# Changes to a nanobody against a BrnT family toxin

Target, a BrnT family toxin: MFEYDEAKSQANKEKHGIDFEEAQALWDNEYLVFKQVEINNEERFLLVGHIGELCYVAVFTMREDNIRIISVRRCRKNEKEIV

Starting nanobody (VHH): AVQLQASGGGFVQPGGSLRLSCAASGFSVSFLGTGWFRQAPGKEREFVSAIVSRGGTTYYADSVKGRFTISRDNSKNTVYLQMNSLRAEDTATYYCARLLVSNAAAVRDPETVDVWGQGTQVTVSS

Co-folded model of the target and the binder:
Amino acid sequence: MFEYDEAKSQANKEKHGIDFEEAQALWDNEYLVFKQVEINNEERFLLVGHIGELCYVAVFTMREDNIRIISVRRCRKNEKEIV
Amino acid sequence: AVQLQASGGGFVQPGGSLRLSCAASGFSVSFLGTGWFRQAPGKEREFVSAIVSRGGTTYYADSVKGRFTISRDNSKNTVYLQMNSLRAEDTATYYCARLLVSNAAAVRDPETVDVWGQGTQVTVSS
């Protein structure tokens, strides 16, 4: 199950052109996930993937088997080469 | 903490069947991938099967296609490997593993494995 802060999702839409509901499609497609530094015993991840032809990077955590989306942005040039 | 608990191994005759289970905790098998790898004595750990992404895309090593089936039960956060028509060469320690990659080539590489579970022994012998 996905969870997220609604206000942050709307702010992400305004800044980056995608909200956290739309970003959920990243998990349905081909992706590459990286672990980031754990914070308070909570794993933090960076996902690089696509929705259609557009490449995105999402930061997320997992809590009790739920995914919490923290932020989403477009890929940088070097990130496009990874996926 | 992230854990993968593999079980279901044992002794079986050639042509027999076993079902391995991998119970996951600390992450969801619905969203991150799970793979099965195996290692026979004196050999490197080799890819067997994987199920990845929310859509549940599956991959199999050529040596097990048509005989093994990977599946998952999201309500139990558990991944299964149904092994049919077992052969002596399937004898190995079987490991389940968390995968952070989803493409066909990367899932096959043991070096891309993020977290290994403990092994369960499968022995196929007359």

The site combined hydrophobic target strand residues (F2, Y31, L32, V33, F45, M62, I67) with a helix bearing Q24, W27 and D28. All three binder CDR loops reached it. Numbering is sequential along each chain and follows no antibody scheme.

All structures and outcomes here were computed, and none was tested experimentally.

## Trial 1: S30->R and G55->R

Neither binder S30 (CDR1) nor G55 (CDR2) had a steady target contact. Relative to the starting design, the pair was likely beneficial for binding, and it was carried forward.

R55 lay against target D28 and hydrogen-bonded to its backbone, while R30 grazed target M1. Long, positive side chains may have suited this acidic region.

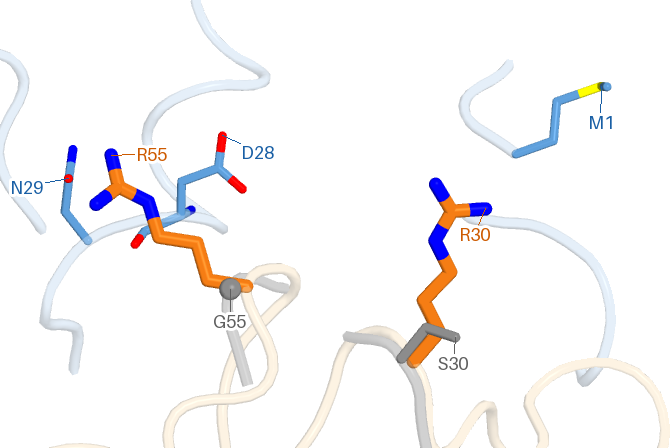
G55->R and S30->R near target M1, D28 and N29, with old side chains gray, new ones orange and target residues blue. Dashes in these pictures mark polar contacts in a single prediction; only those that persist from model to model count as bonds in the text.

## Trial 2: F27->Y and R98->S

Binder F27 (CDR1) brushed target M62, R63 and E64; R98 (CDR3) formed a salt bridge with target E43, close to the like-charged K35. With these changes, predicted affinity stayed put, and neither was kept.

Y27 remained peripheral and S98 lost contact. Relief of charge repulsion may have offset the lost bridge.

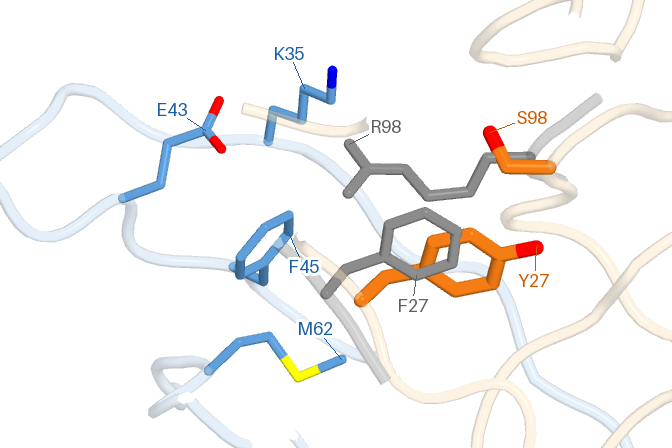
F27->Y and R98->S near target K35, E43, F45 and M62.

## Trial 3: S28->T and D114->S

Binder S28 (CDR1) rested on target M62 and E64; D114 (CDR3) made a salt bridge with target K35. The predicted effect on binding was entered as unfavorable.

T28 kept only M62, S114 made no steady contact, and binder L32 left target V33 and F45. Lost charge pairing or looser packing could have been responsible.

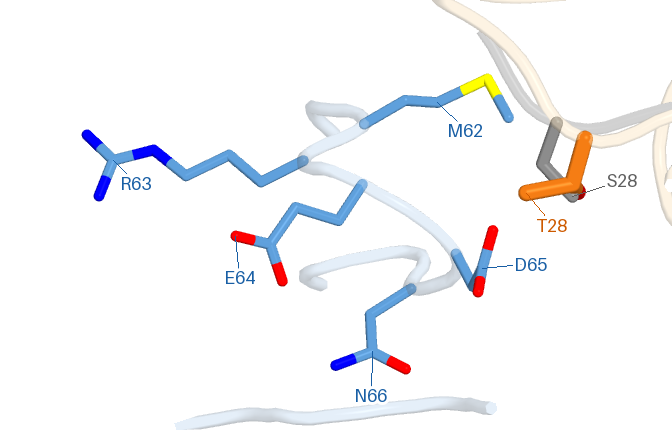
S28->T near target M62, E64 and D65.

## Trial 4: F31->M, R54->K and R98->E

Binder F31 (CDR1) nestled among target M1, F2, W27 and I67. R54 (CDR2) engaged target F2, Q24, W27 and D28, and R98 paired with target E43. The changes severely compromised modelled affinity.

M31 and E98 had no steady contacts, and K54 lost the Q24 hydrogen bond and D28 salt bridge. Keeping hydrophobicity or charge may not have replaced the flat ring and guanidinium group.

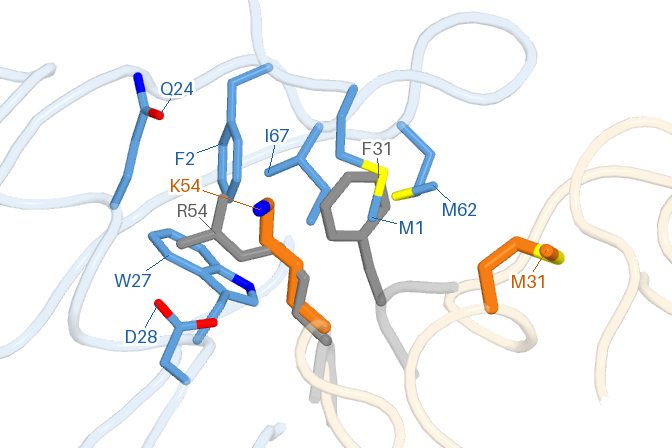
R54->K and F31->M near target F2, Q24, W27, D28 and I67.

## Trial 5: L32->N, R55->T and S102->A

Binder L32 (CDR1) covered target V33, F45 and M62; R55 and S102 (CDR3) hydrogen-bonded to the target backbone at D28 and Y31, respectively. Considered against the best design so far, predicted affinity was lowered.

N32 only grazed M62, T55 touched D28 without the bond, and A102 bonded to Y31 through its backbone. Polar asparagine probably suited the hydrophobic patch poorly, though its effect was not isolated.

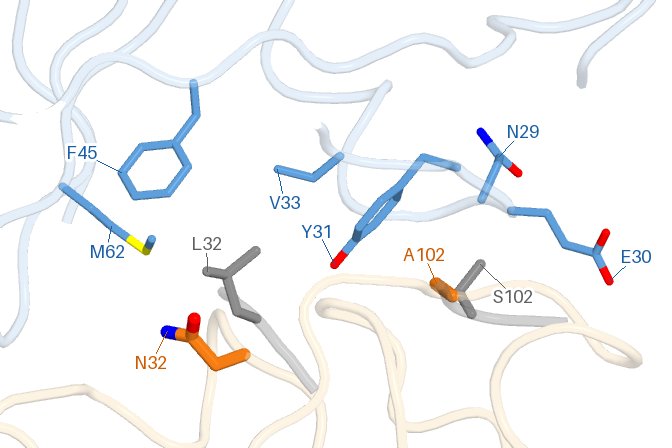
S102->A and L32->N near target Y31, V33, F45 and M62.

## Trial 6: A106->L and E111->S

Binder A106 and E111, both in CDR3, had no lasting target contact. The variant was predicted to bind more tightly than the best design so far, and replaced it.

L106 just reached target L32, and S111 stayed out of contact. These contacts did not explain the gain.

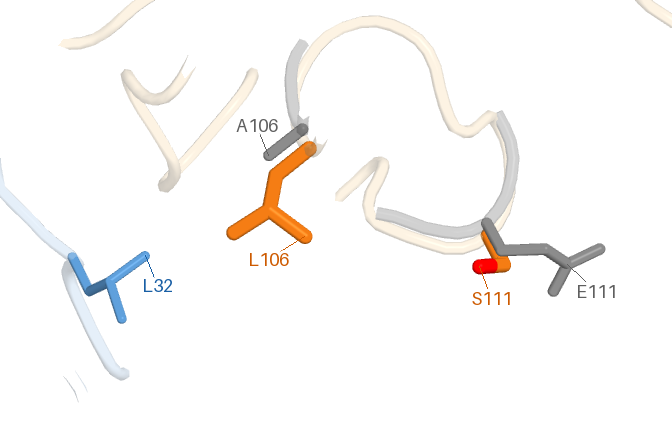
A106->L and E111->S, shown with target L32.

## Trial 7: F27->K and L106->M

Binder F27 skimmed target M62, R63 and E64, and L106 skimmed target L32. The pair was likely detrimental to binding.

K27 lightly met target N41, E42 and M62, while M106 sat much as leucine had. Binder G26 and S28 lost contacts around target E64, suggesting a shift in CDR1, but the cause remained unclear.

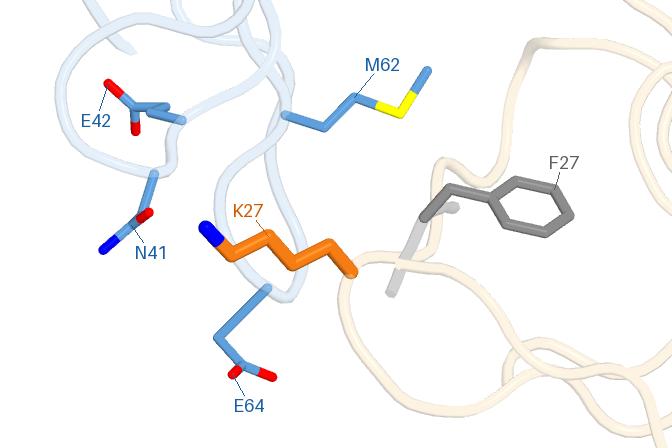
F27->K near target N41, E42, M62 and E64.

## Trial 8: F31->L and S53->G

Binder F31 contacted target M1, F2, W27, M62 and I67; S53 (CDR2) lay against target Y31 and bonded to it through the backbone. With these changes, expected affinity decreased.

L31 retained only F2 and I67, and G53 kept the bond without the packing. Leucine probably filled the aromatic pocket less completely.

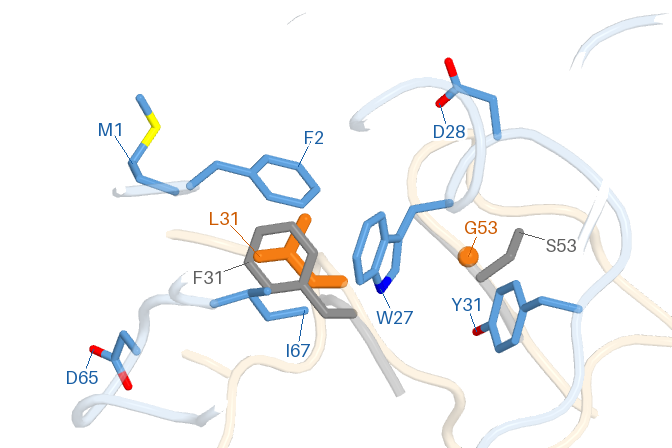
F31->L and S53->G near target F2, W27, Y31 and I67.

## Trial 9: S53->T and S102->W

Binder S53 and S102 both touched and hydrogen-bonded to target Y31. The computed effect on binding was listed as strongly unfavorable.

T53 scarcely reached Y31. W102 spread across target D28 to Y31, keeping the backbone pairing but losing serine's side-chain bond. The added bulk may have fitted poorly around Y31 despite the wider contact.

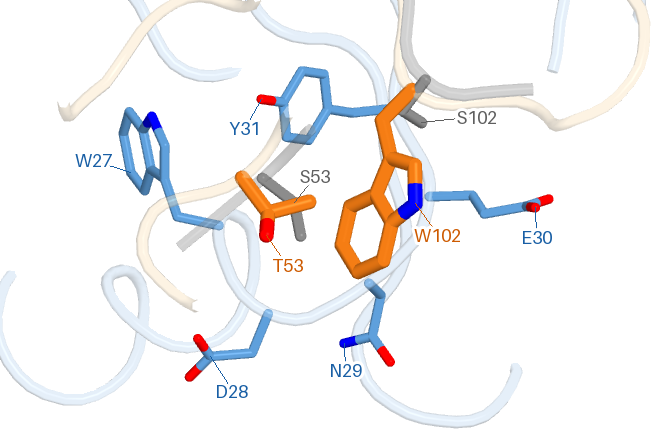
S102->W and S53->T near target D28, N29, E30 and Y31.

## Trial 10: F31->L and V101->W

Binder F31 occupied the pocket around target F2 and W27, and V101 (CDR3) leaned on target L32. These changes sharply compromised predicted affinity.

L31 lost target W27 and M62, while W101 gained no new partner. Poorer pocket filling probably contributed again, and tryptophan's bulk may have added to the cost.

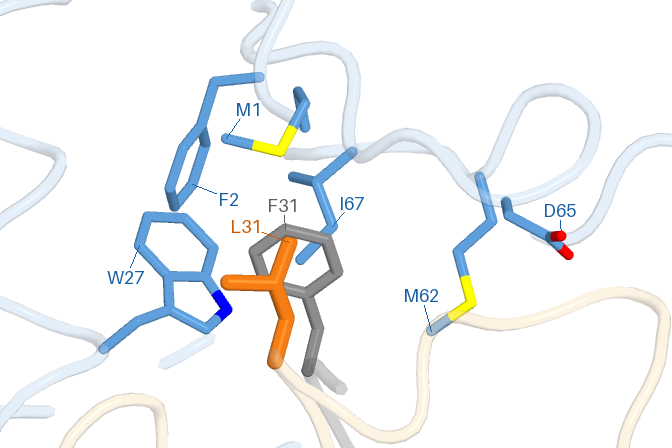
F31->L near target M1, F2, W27, M62 and I67.

## Trial 11: S28->D and R55->K

Binder S28 sat against target M62 and E64, and R55 bonded to the backbone of target D28. Relative to the best design so far, modelled affinity was lowered.

The new aspartate made only glancing contacts, and K55 touched target D28 without the bond. That loss, or repulsion from target E64 and D65, could have accounted for the result.

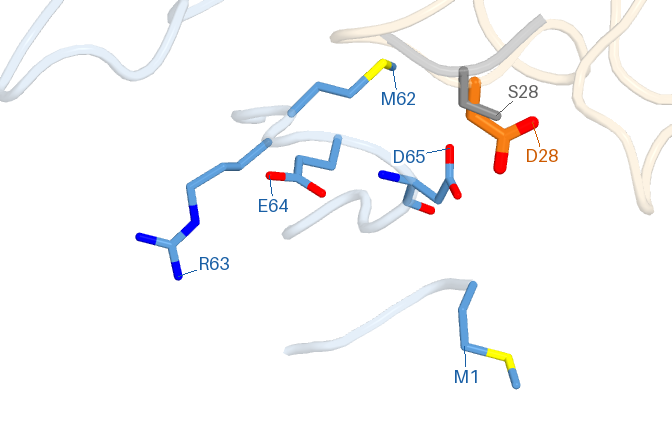
S28->D near target M1, M62, E64 and D65.

## Trial 12: V52->S and S53->G

Binder V52 (CDR2) grazed target Y31, which S53 met with packing and a backbone hydrogen bond. The variant was predicted to bind far less tightly than the best design so far.

S52 lost contact, and G53 only brushed target W27 and Y31, without the bond. Valine may have helped hold CDR2 in position.

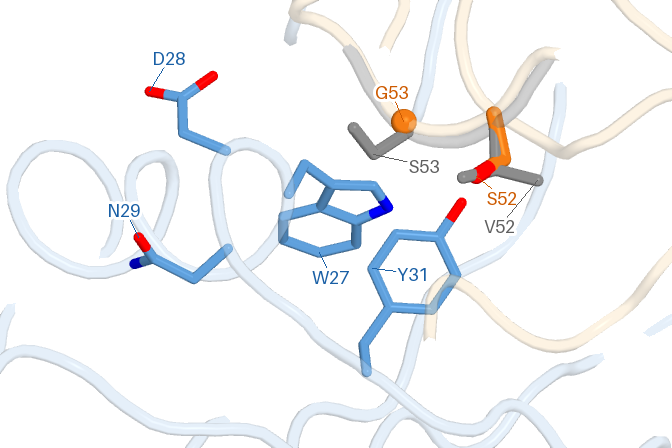
S53->G and V52->S near target W27 and Y31.

## Trial 13: S53->G and L106->G

Binder S53 engaged target Y31, and L106 lightly touched target L32. The pair was likely neutral for binding and was not kept.

G53 preserved the backbone bond, and G106 lost contact. Unless their effects cancelled, both side chains were dispensable, which pointed toward F31->L in trial 8 and V52->S in trial 12 as the costlier changes.

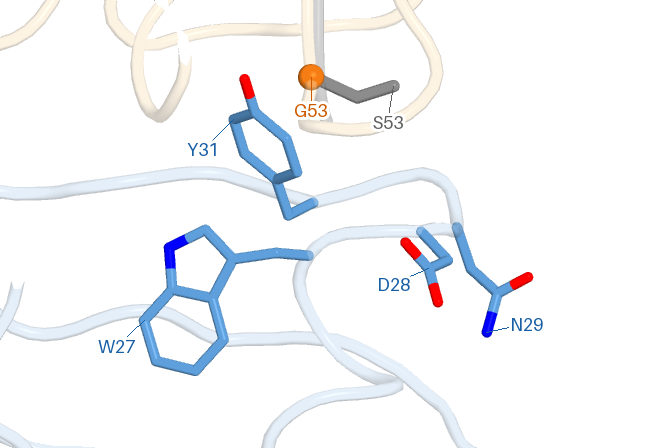
S53->G near target W27, D28, N29 and Y31.

## Trial 14: L32->F and R54->S

Binder L32 rested on target V33, F45 and M62; R54 stretched across target F2, Q24, W27 and D28. With these changes, predicted affinity fell steeply.

F32 traded target V33 for F60. S54 hydrogen-bonded to W27 and D28 but lost the packing and salt bridge. Serine was probably too short, although phenylalanine may also have fitted badly.

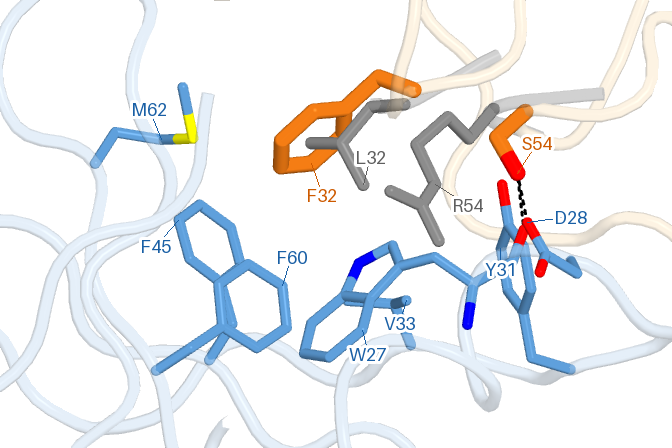
R54->S and L32->F near target W27, D28, V33, F45 and F60.

## Trial 15: R54->W and R55->K

Binder R54 made a salt bridge with target D28 and bonded to the backbone of target Q24; R55 bonded to the D28 backbone. The predicted effect on binding was entered as highly unfavorable.

W54 still lay on target F2, W27 and D28, and K55 on D28, but those polar links were gone. Packing apparently could not replace them.

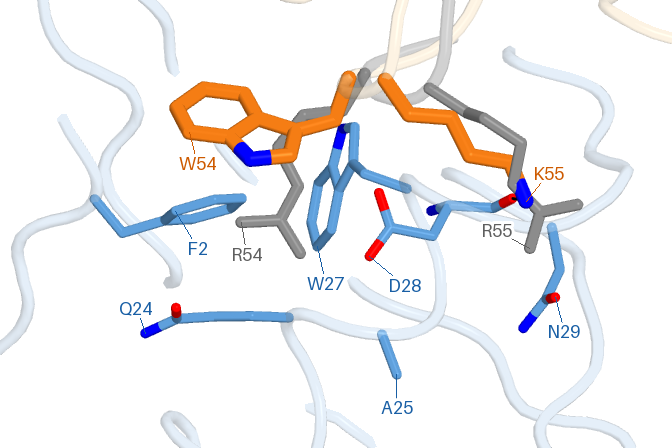
R54->W and R55->K near target F2, Q24, W27 and D28.

## Trial 16: S53->P and R55->L

Binder S53 hydrogen-bonded to target Y31, and R55 to target D28. The changes compromised computed affinity.

P53 and L55 touched the same partners without those bonds. This plausibly reflected proline's missing backbone NH and leucine's lack of a side-chain donor.

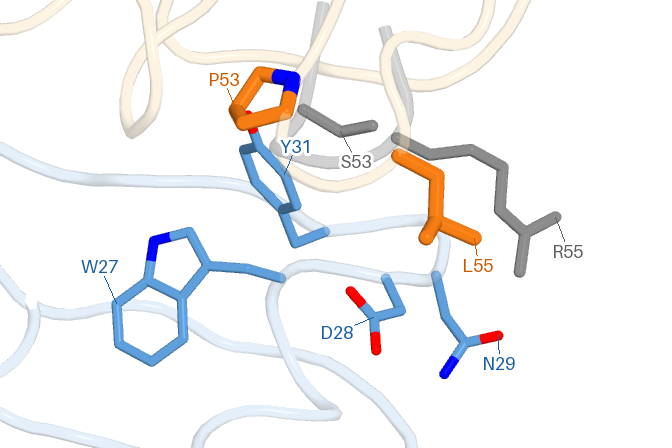
S53->P and R55->L near target D28 and Y31.

## Trial 17: L99->I, V101->A and N103->S

In binder CDR3, L99 had no steady contact, V101 leaned on target L32, and N103 on target E30. Considered against the best design so far, predicted affinity was raised, and all three were kept.

I99 stayed out of contact, A101 grazed target Y31 and L32, and S103 retained E30. Binder S102 gained a hydrogen bond to the backbone of target N29, so smaller neighbors may have let the loop settle. The contacts of binder G26 and S28 around target E64 vanished and so appeared nonessential.

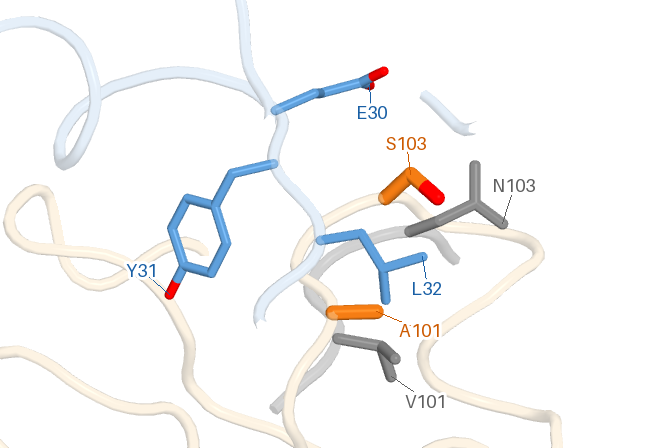
V101->A and N103->S near target E30, Y31 and L32.

## Trial 18: V29->F and R30->S

In binder CDR1, V29 had no steady contact and R30 brushed target M1. The variant was predicted to bind less tightly than the best design so far.

Neither new residue held the target, and binder L32 lost target V33 and F45. The bulkier F29 may have reshaped the loop, though losing arginine's charge could also have mattered.

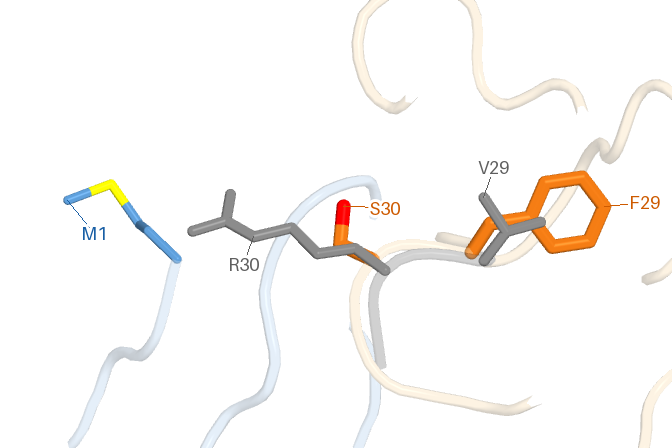
R30->S and V29->F, shown with target M1.

## The resulting design

The best design overall came from trial 17 and carried S30->R, G55->R, L99->I, V101->A, N103->S, A106->L and E111->S. It was predicted to bind far better than the start, with a confidently modelled interface.

Final sequence: AVQLQASGGGFVQPGGSLRLSCAASGFSVRFLGTGWFRQAPGKEREFVSAIVSRRGTTYYADSVKGRFTISRDNSKNTVYLQMNSLRAEDTATYYCARILASSAALVRDPSTVDVWGQGTQVTVSS

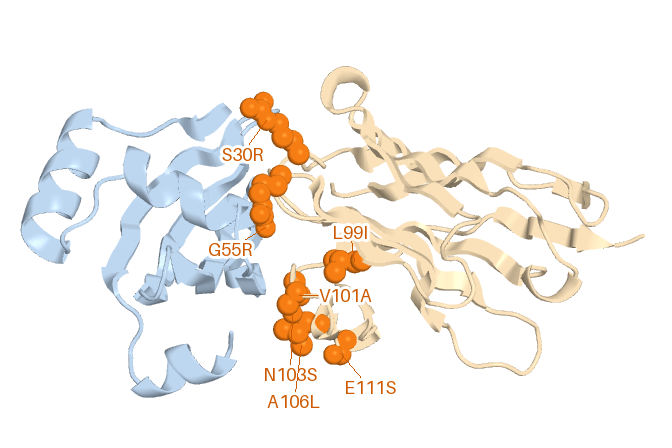
The whole final complex, with the target pale blue, the binder pale orange and side chains that differ from the start as orange spheres.

## What the predictions favored

In binder CDR1, the predictions favored an aromatic F31 against target M1, F2, W27 and I67, and an aliphatic L32 on target V33, F45 and M62. In CDR2, they favored arginine at 54, combining packing, hydrogen bonds and a salt bridge to target D28, and arginine at 55 to reach that residue's backbone. Valine at 52 and a backbone bond from position 53 to target Y31 also appeared useful.

In CDR3, they favored small residues at 101 to 103, with binder S102 bonding to target N29 and Y31, and binder L100 pairing backbones with target V33. The salt bridge from binder R98 to target E43 persisted but seemed less critical.

Because changes came in groups, each single-position preference remained an inference. The predictions argued against replacing binder F31, L32 or R54, even with similar residues, and against added bulk at 29, 101 or 102, an acid at 28, or threonine or proline at 53.